A tryptophan in a surface loop, flanked by a phenylalanine and an arginine, marks the site studied here on a glutaredoxin family protein from an Actinomycetes bacterium. The binder is a helical miniprotein of 93 residues. All structures and effects described come from computational prediction, and real binding may differ.

Target sequence: MPEQIQLTLVVRQGCHLCEVAEGNLARVLGRFSEEYPDTGYEVELAEIDSSPEFQKYTDEIPVLLINGKQVAFWRIDEDRVFEQLRILV

Starting binder sequence: SLEDKIQKLRDIINIIKSMVRDLEEEGEEADFDEIIMYGNYMQKAFAKIRGEVISESQFRAAMRTIEKLKKNAMNRDVEGTIRDSRELINILQ

Backbone model:
């Protein structure tokens, strides 16, 4: 069975930076799927208030987690995130 | 942990560098509201690492520089905002 990379973008309603980050993430995952079609992943957009564990990110929204680890906050650097995904292939 | 805070500071420095690139490429069309938001976030973040990851003098200089940066961004002053952003990078390194 292929390994599943778990991506979570922690967001807040009405957040402009979150909208930008969603677009960046979509582009990165498009590149990743094209280059590594056999590596599976799952993506979740999680509202910050949906879990107490997310409250520590209040001043860092949007936050990107890969396999539970924070890899980006405020701004999603597409090349850096792509490399973080590539390491997990 | 201390290592996590150091890495967070490096990440913030890279965000400031990306902000400078946007300003250089976009000029007056840059998203100055976004830049002001980064300024506010940085002030809060640096308060959490004051006297620990950054010295008291670095903290005070950074806070003054961010206030200038935000004022220039509010006025859509591209050159001023770039100058203040570069000064901030220098203070933090």
């Amino acid at each position: 069975m292929p390994e599943q990379i778990q991506l979570t973008l922690v967001v807040r309603q009405g957040c402009h930076l979150c909208e930008v980050a969603e677009g960046n993430l979509a582009r990165v995952l498009g590149r990743f799927s094209e280059e590594y079609p056999d590596t599976g992943y799952e993506v979740e957009l999680a509202e910050i208030d949906s879990s107490p564990e997310f409250q520590k990110y209040t001043d860092e929204i949007p936050v990107l987690l890969i396999n539970g680890k924070q890899v980006a906050f405020w701004r999603i650097d597409e090349d850096r995130v792509f490399e973080q995904l590539r390491i997990l292939v | 942990s201390l290592e996590d805070k150091i890495q967070k500071l490096r990440d913030i420095i890279n965000i400031i560098k990306s902000m400078v690139r946007d300003l250089e490429e976009e000029g007056e069309e840059a998203d100055f509201d976004e830049i002001i938001m980064y300024g506010n976030y940085m002030q809060k973040a640096f308060a959490k690492i004051r006297g620990e990851v950054i010295s008291e003098s670095q903290f005070r200089a950074a806070m003054r520089t961010i206030e200038k940066l935000k004022k220039n961004a509010m006025n859509r002053d591209v050159e001023g905002t770039i100058r203040d952003s570069r000064e901030l990078i220098n203070i933090l390194q």

The target presents Phe73, Trp74 and Arg75, with His16, Leu17 and Arg80 on helices and the acidic Asp59 and Glu60 in another loop. The binder's first helix lies along Phe73 to Arg75, while its second covers Leu17 and Trp74 and reaches Asp59. Each variant carries substitutions in the binder and is compared with the current lead, initially the starting design.

The first variant combines Ser18 to Asp in the first helix with Met42 to Leu in the second. Ser18 rests against the target's Arg75, and Met42 against its Trp74. The variant's predicted binding underperforms the current lead. Leu42 still meets Trp74, but Asp18 only grazes Arg75 and forms no salt bridge despite its complementary charge. Either substitution could be responsible.

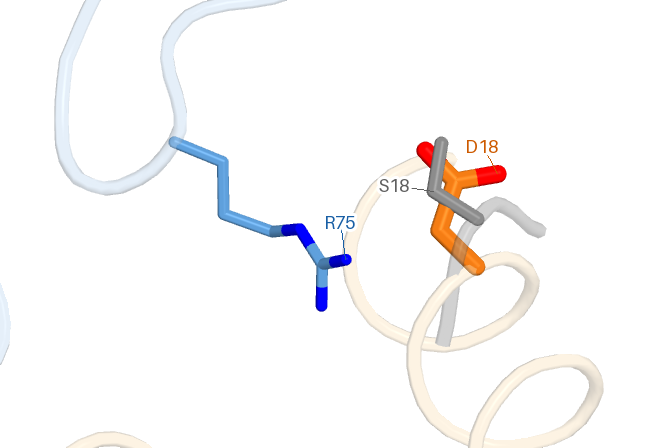
Ser18 to Asp beside Arg75, with the old side chain in gray, the new in orange and target residues in blue. These views use one predicted model apiece and draw its polar contacts as dashes; the text goes by what most predictions agree on, which may be fewer bonds.

Met19 to Ile alters a first-helix residue that only brushes the target's Arg75. Modelled binding is essentially unaffected, and the lead is retained. Ile19 is equally peripheral, which probably explains the tolerance, although the binder's Ser18 gains a hydrogen bond to Arg75.

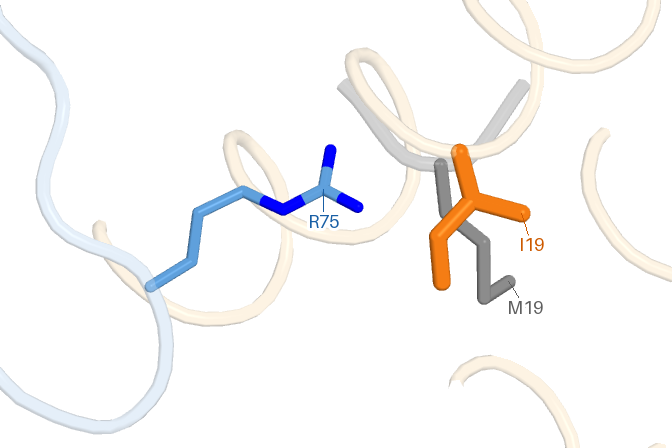
Met19 to Ile, with the target's Arg75.

Asp11 to Val is paired with Met19 to Arg. Asp11, in the first helix, lies against the target's Phe73 and forms a salt bridge with its Arg80, while Met19 sits near its Arg75. The computed result is a large loss relative to the current lead. No reliable bound arrangement emerges. Removing the acid and placing a positive charge near Arg75 are both plausible causes.

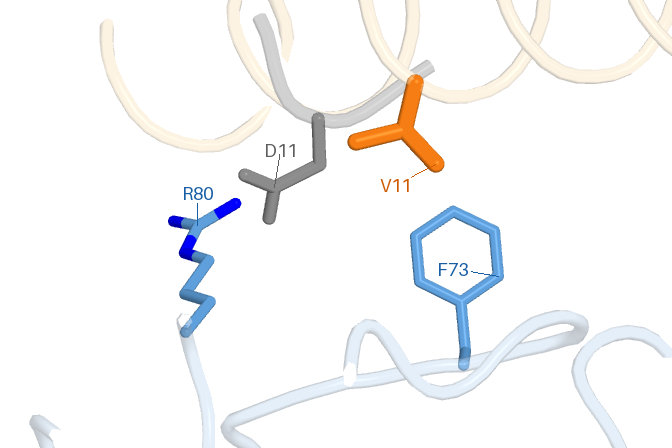
Asp11 to Val, with the target's Phe73 and Arg80.

Met37 in the second helix packs against the target's Leu17. Should Met37 to Phe be made, recognition of the target is expected to deteriorate sharply. The binder can no longer be placed with confidence, suggesting that a rigid ring does not fit where flexible methionine does.

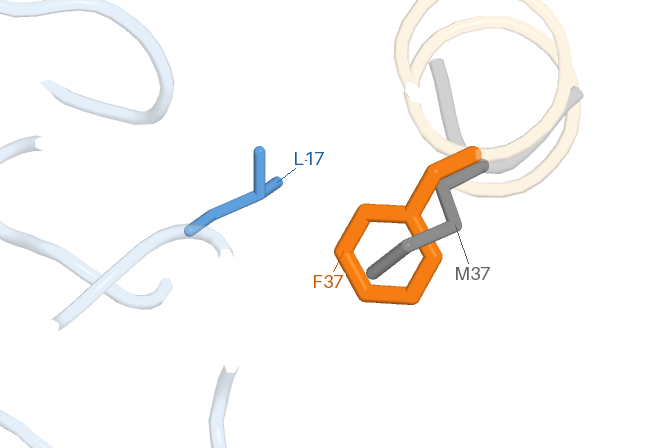
Met37 to Phe, with the target's Leu17.

Asp11 to Asn and Glu34 to Leu remove two acids, the first contacting the target's Phe73 and Arg80, the second its Leu17. In predicted binding, the advantage goes to the current lead. Both new residues keep the nonpolar contacts, but the Arg80 salt bridge disappears, as does one between the binder's Lys44 and the target's Asp59. Weaker charge pairing may account for the decline.

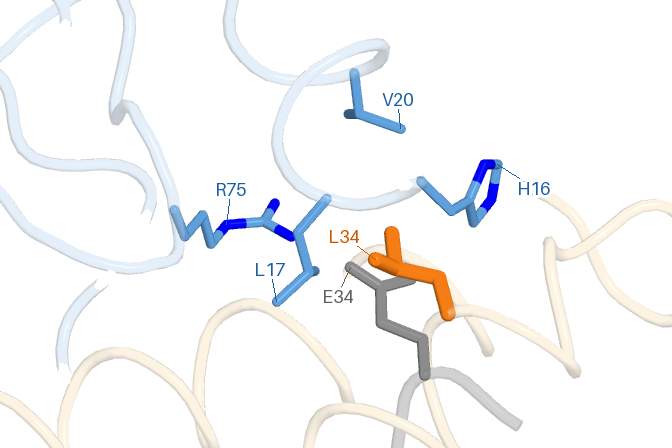
Glu34 to Leu, with the target's His16, Leu17, Val20 and Arg75.

Ile15 to Val shortens a first-helix side chain that contacts the target's Phe73, Trp74 and Arg75 together. The prediction suggests poorer binding. Val15 loses Trp74 and only skims the other two, although Ser18 gains a hydrogen bond to Arg75. Isoleucine's extra carbon appears necessary to fill this space.

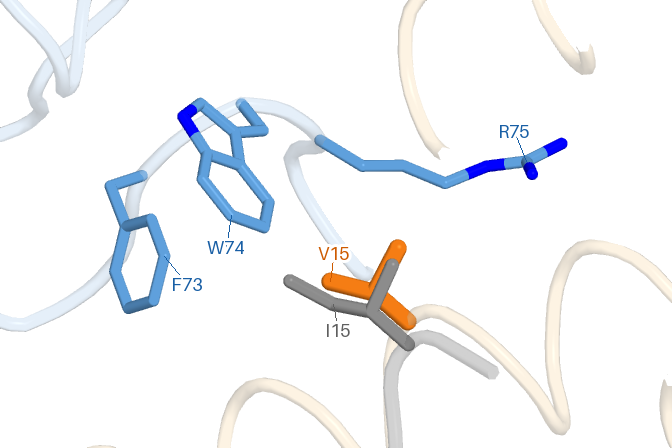
Ile15 to Val, with the target's Phe73, Trp74 and Arg75.

Met37 to Trp places the largest aromatic side chain at the position facing the target's Leu17. This variant's modelled binding falls far short of the current lead. As with phenylalanine, no dependable complex is obtained, reinforcing the inference that the position cannot accommodate a bulky ring.

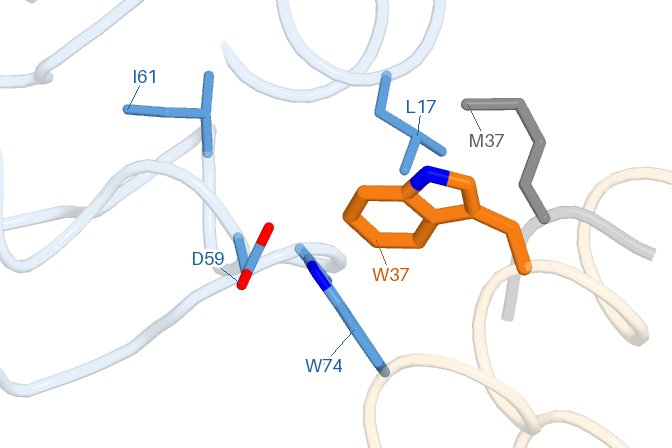
Met37 to Trp, with the target's Leu17, Asp59, Ile61 and Trp74.

Asn14 to Tyr and Glu34 to Gln are examined together. Asn14, in the first helix, makes marginal contact with the target's Arg80, and Glu34, in the second, lies on its Leu17. Predicted binding is greatly diminished. The docking is too uncertain to assign contacts, so added bulk at position 14 cannot be distinguished from lost charge at position 34.

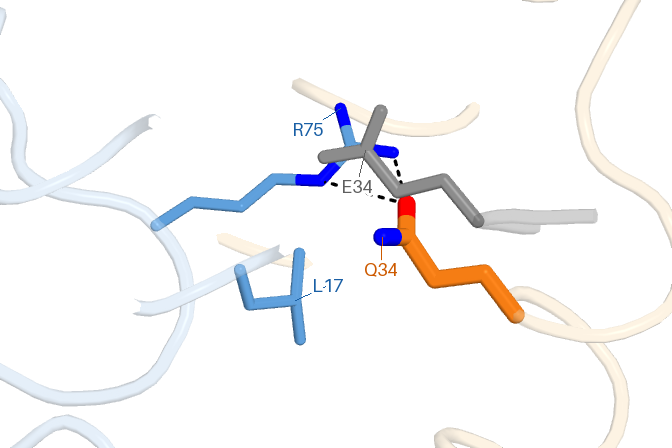
Glu34 to Gln, with the target's Leu17 and Arg75.

Asp33 to Gln and Tyr41 to Asn both fall in the second helix. Asp33 has no stable contact with the target, whereas Tyr41 packs against its Leu17 and Trp74. The computed result is a large gain, and this variant becomes the current lead. Gln33 reaches the target's His16, against which the binder's Asp31 now also packs, and Asn41 retains only Trp74. The binder's Lys8 loses a hydrogen bond to the target's Gln70, and Lys44 loses its bridge to Asp59. Better coverage of His16 or relief of crowding at position 41 could outweigh these losses, but neither substitution is tested alone.

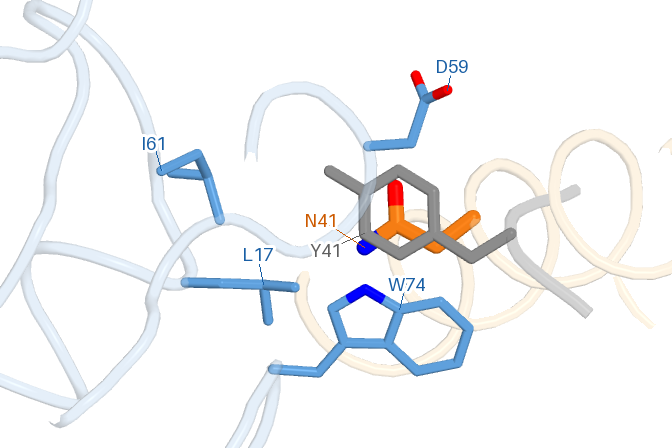
Tyr41 to Asn, with the target's Leu17, Asp59, Ile61 and Trp74.

Met37 still contacts the target's Leu17 in this lead. With Met37 to Arg, recognition is expected to deteriorate. Arg37 preserves the contact, presumably through its flexible aliphatic stem, but its charged end is probably less suited to a leucine surface than methionine is.

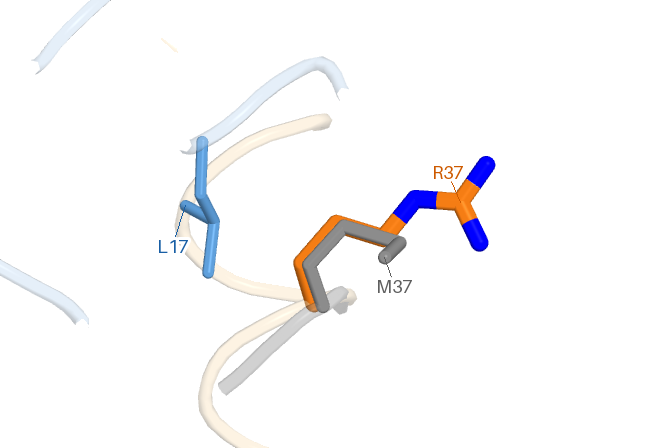
Met37 to Arg, with the target's Leu17.

Lys8 to Arg and Ile12 to His alter the first helix. Lys8 pairs with the target's Glu60 and rests on its Phe73, while Ile12 contacts both Phe73 and Trp74. The comparison of predicted binding strongly favors the current lead. The binder shifts: Arg8 keeps Glu60 and bonds to Gln70 but leaves Phe73, and His12 loses Trp74. New contacts form with the target's Lys69 and Arg80, while Asp31 releases His16 and Ser18 leaves Arg75. A polar ring in the hydrophobic center may drive the shift, although Arg8 could contribute.

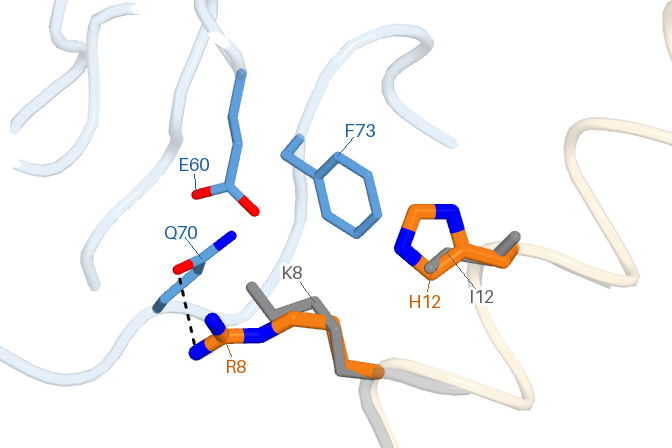
Lys8 to Arg and Ile12 to His, with the old binder laid onto the new pose and the target's Glu60, Gln70 and Phe73.

Ile12 to Leu and Met37 to His replace residues that contact, respectively, the target's aromatic pair and its Leu17. The model suggests much poorer binding. Both sets of contacts persist and His37 adds one with His16, so the contacts do not explain the loss. A poor fit for rings at position 37 would agree with earlier variants, but Leu12 cannot be excluded.

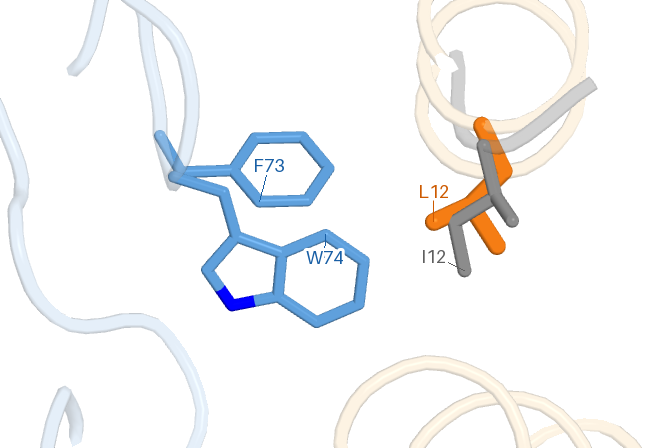
Ile12 to Leu, with the target's Phe73 and Trp74.

Asp31 to Asn is combined with Lys48 to Ser. Asp31, in the loop between the two helices, hydrogen bonds to and packs against the target's His16, and Lys48, in the second helix, pairs with its Asp59. Expected binding underperforms the current lead by a wide margin. Asn31 scarcely reaches His16, and Ser48 makes no lasting contact. Gln33 also loses His16, and Glu34 loses a salt bridge it makes with Arg75 in the lead. New contacts from Asp11 to Arg80 and Met37 to His16 apparently cannot offset weakening both edges of the interface.

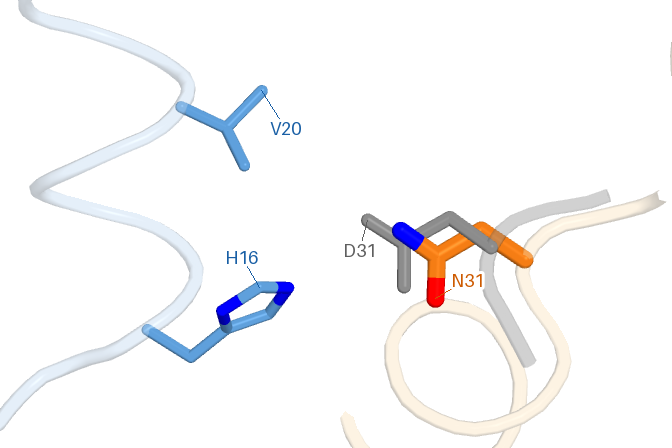
Asp31 to Asn, with the target's His16 and Val20.

Asp11 to Glu and Ala45 to Met lengthen one side chain in each helix. In the current lead, Asp11 touches the target's Phe73 without bridging to Arg80, and Ala45 touches its Trp74. Predicted binding is enhanced, and both substitutions are carried forward. Glu11 keeps Phe73 and forms the Arg80 salt bridge, while Met45 packs on Trp74. Lys8 regains its bond to Gln70, though Ile15 loses Phe73. Longer reach for the acid and more nonpolar surface against the tryptophan may each contribute.

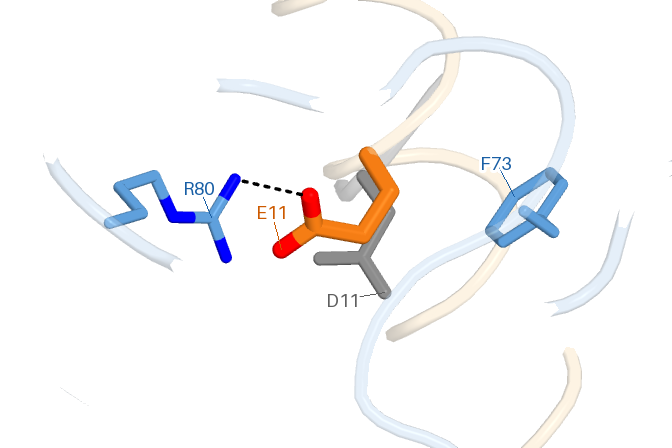
Asp11 to Glu, with the target's Phe73 and Arg80.

Tyr38 to Leu changes a second-helix residue that contacts the target's Leu17, Trp74 and Arg75 and hydrogen bonds to that arginine. The computed result is a gain, making this variant the current lead. Leu38 keeps all three packing partners, and Ser18 now hydrogen bonds to Arg75 instead of simply resting on it. A compact hydrophobic side chain seems to fit this junction better, and the tyrosine hydroxyl appears dispensable.

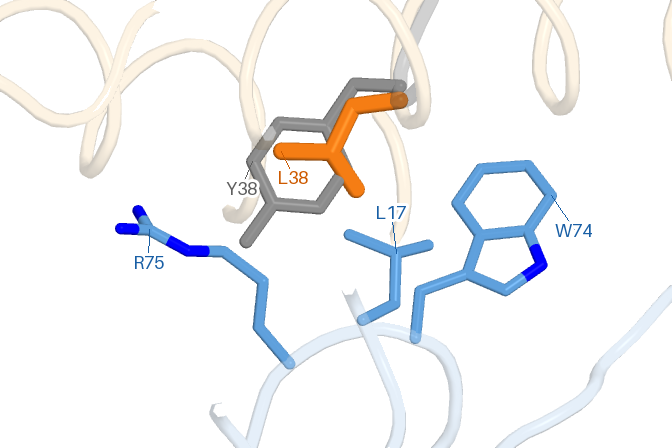
Tyr38 to Leu, with the target's Leu17, Trp74 and Arg75.

Leu38 to Asp puts an acid at the same junction of the target's Leu17, Trp74 and Arg75. Recognition is predicted to deteriorate severely. Asp38 forms a salt bridge with Arg75 but gives up the packing that tyrosine and leucine both provide. Glu34 packs against Arg75, while Ser18 loses its hydrogen bond. The ion pair probably cannot repay the lost hydrophobic contact and the cost of shielding a charge from water.

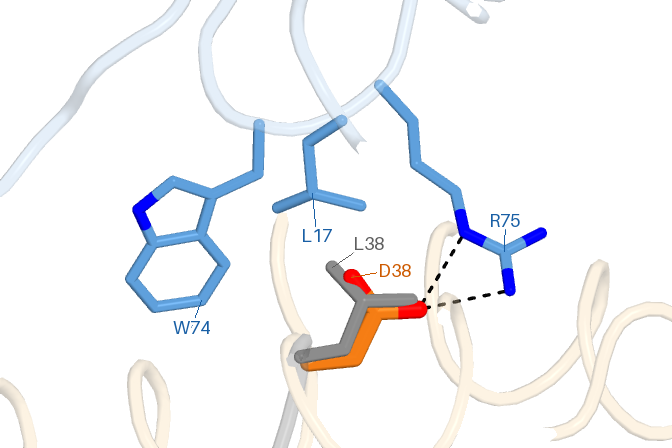
Leu38 to Asp, with the target's Leu17, Trp74 and Arg75.

Met19 to Glu accompanies Asn41 to Ile. Met19 lies at the fringe of the target's Arg75, and Asn41 contacts its Trp74. In modelled binding, the current lead holds a large advantage. The variant has no well-defined placement on the target. Branched isoleucine may fit poorly at position 41, or the charge at position 19 may be disruptive.

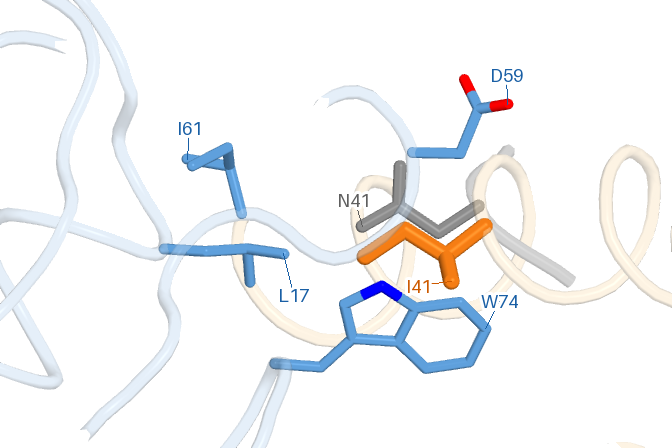
Asn41 to Ile, with the variant laid onto the earlier design's pose and the target's Leu17, Asp59, Ile61 and Trp74.

Asp31 to Glu and Met42 to Gln replace residues engaging the target's His16 and Trp74, respectively. The prediction suggests much poorer binding. Glu31 keeps the charge yet nearly loses His16, hinting that aspartate's geometry matters. Gln42 still touches Trp74 but brings a polar amide to its nonpolar ring, so both substitutions may be costly.

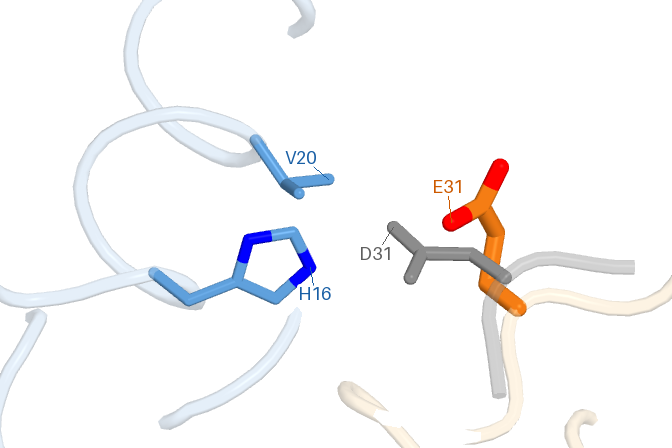
Asp31 to Glu, with the target's His16 and Val20.

The best design overall carries Asp11 to Glu, Asp33 to Gln, Tyr38 to Leu, Tyr41 to Asn and Ala45 to Met. Its predicted binding is far better than that of the starting design, and its interface is modelled with confidence.

Final binder sequence: SLEDKIQKLREIINIIKSMVRDLEEEGEEADFQEIIMLGNNMQKMFAKIRGEVISESQFRAAMRTIEKLKKNAMNRDVEGTIRDSRELINILQ

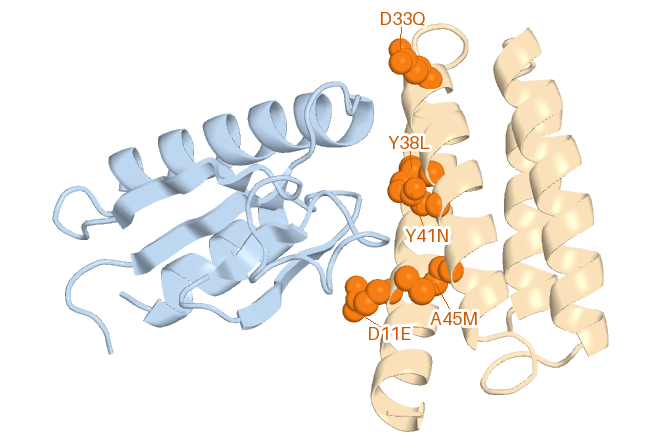
The final complex, with the target in pale blue, the binder in pale orange and side chains that differ from the start as orange spheres.

For this target, the predictions favor a largely aliphatic surface around Trp74, supplied by the binder's Ile12, Ile15, Leu38, Met42 and Met45, with the small, polar Asn41 alongside. Flexible Met37 suits the target's Leu17. The clearest evidence, from single substitutions, supports isoleucine at position 15, methionine at 37 and leucine at 38.

Around this center, the favored design matches the target's charges: the binder's Lys8 with Glu60, Lys48 with Asp59, Glu11 with Arg80, and Asp22 and Glu34 with Arg75. Binder residues Ser18 and Asp31 hydrogen bond to Arg75 and His16, respectively, and Gln33 adds packing on His16. The predictions argue against rings or arginine at position 37, a shorter side chain at 15 and an acid at 38. Less certainly, because the evidence comes from paired substitutions, they also disfavor polar residues at 12 and 42, replacing Asp31, and removing the charges at 11, 34 and 48.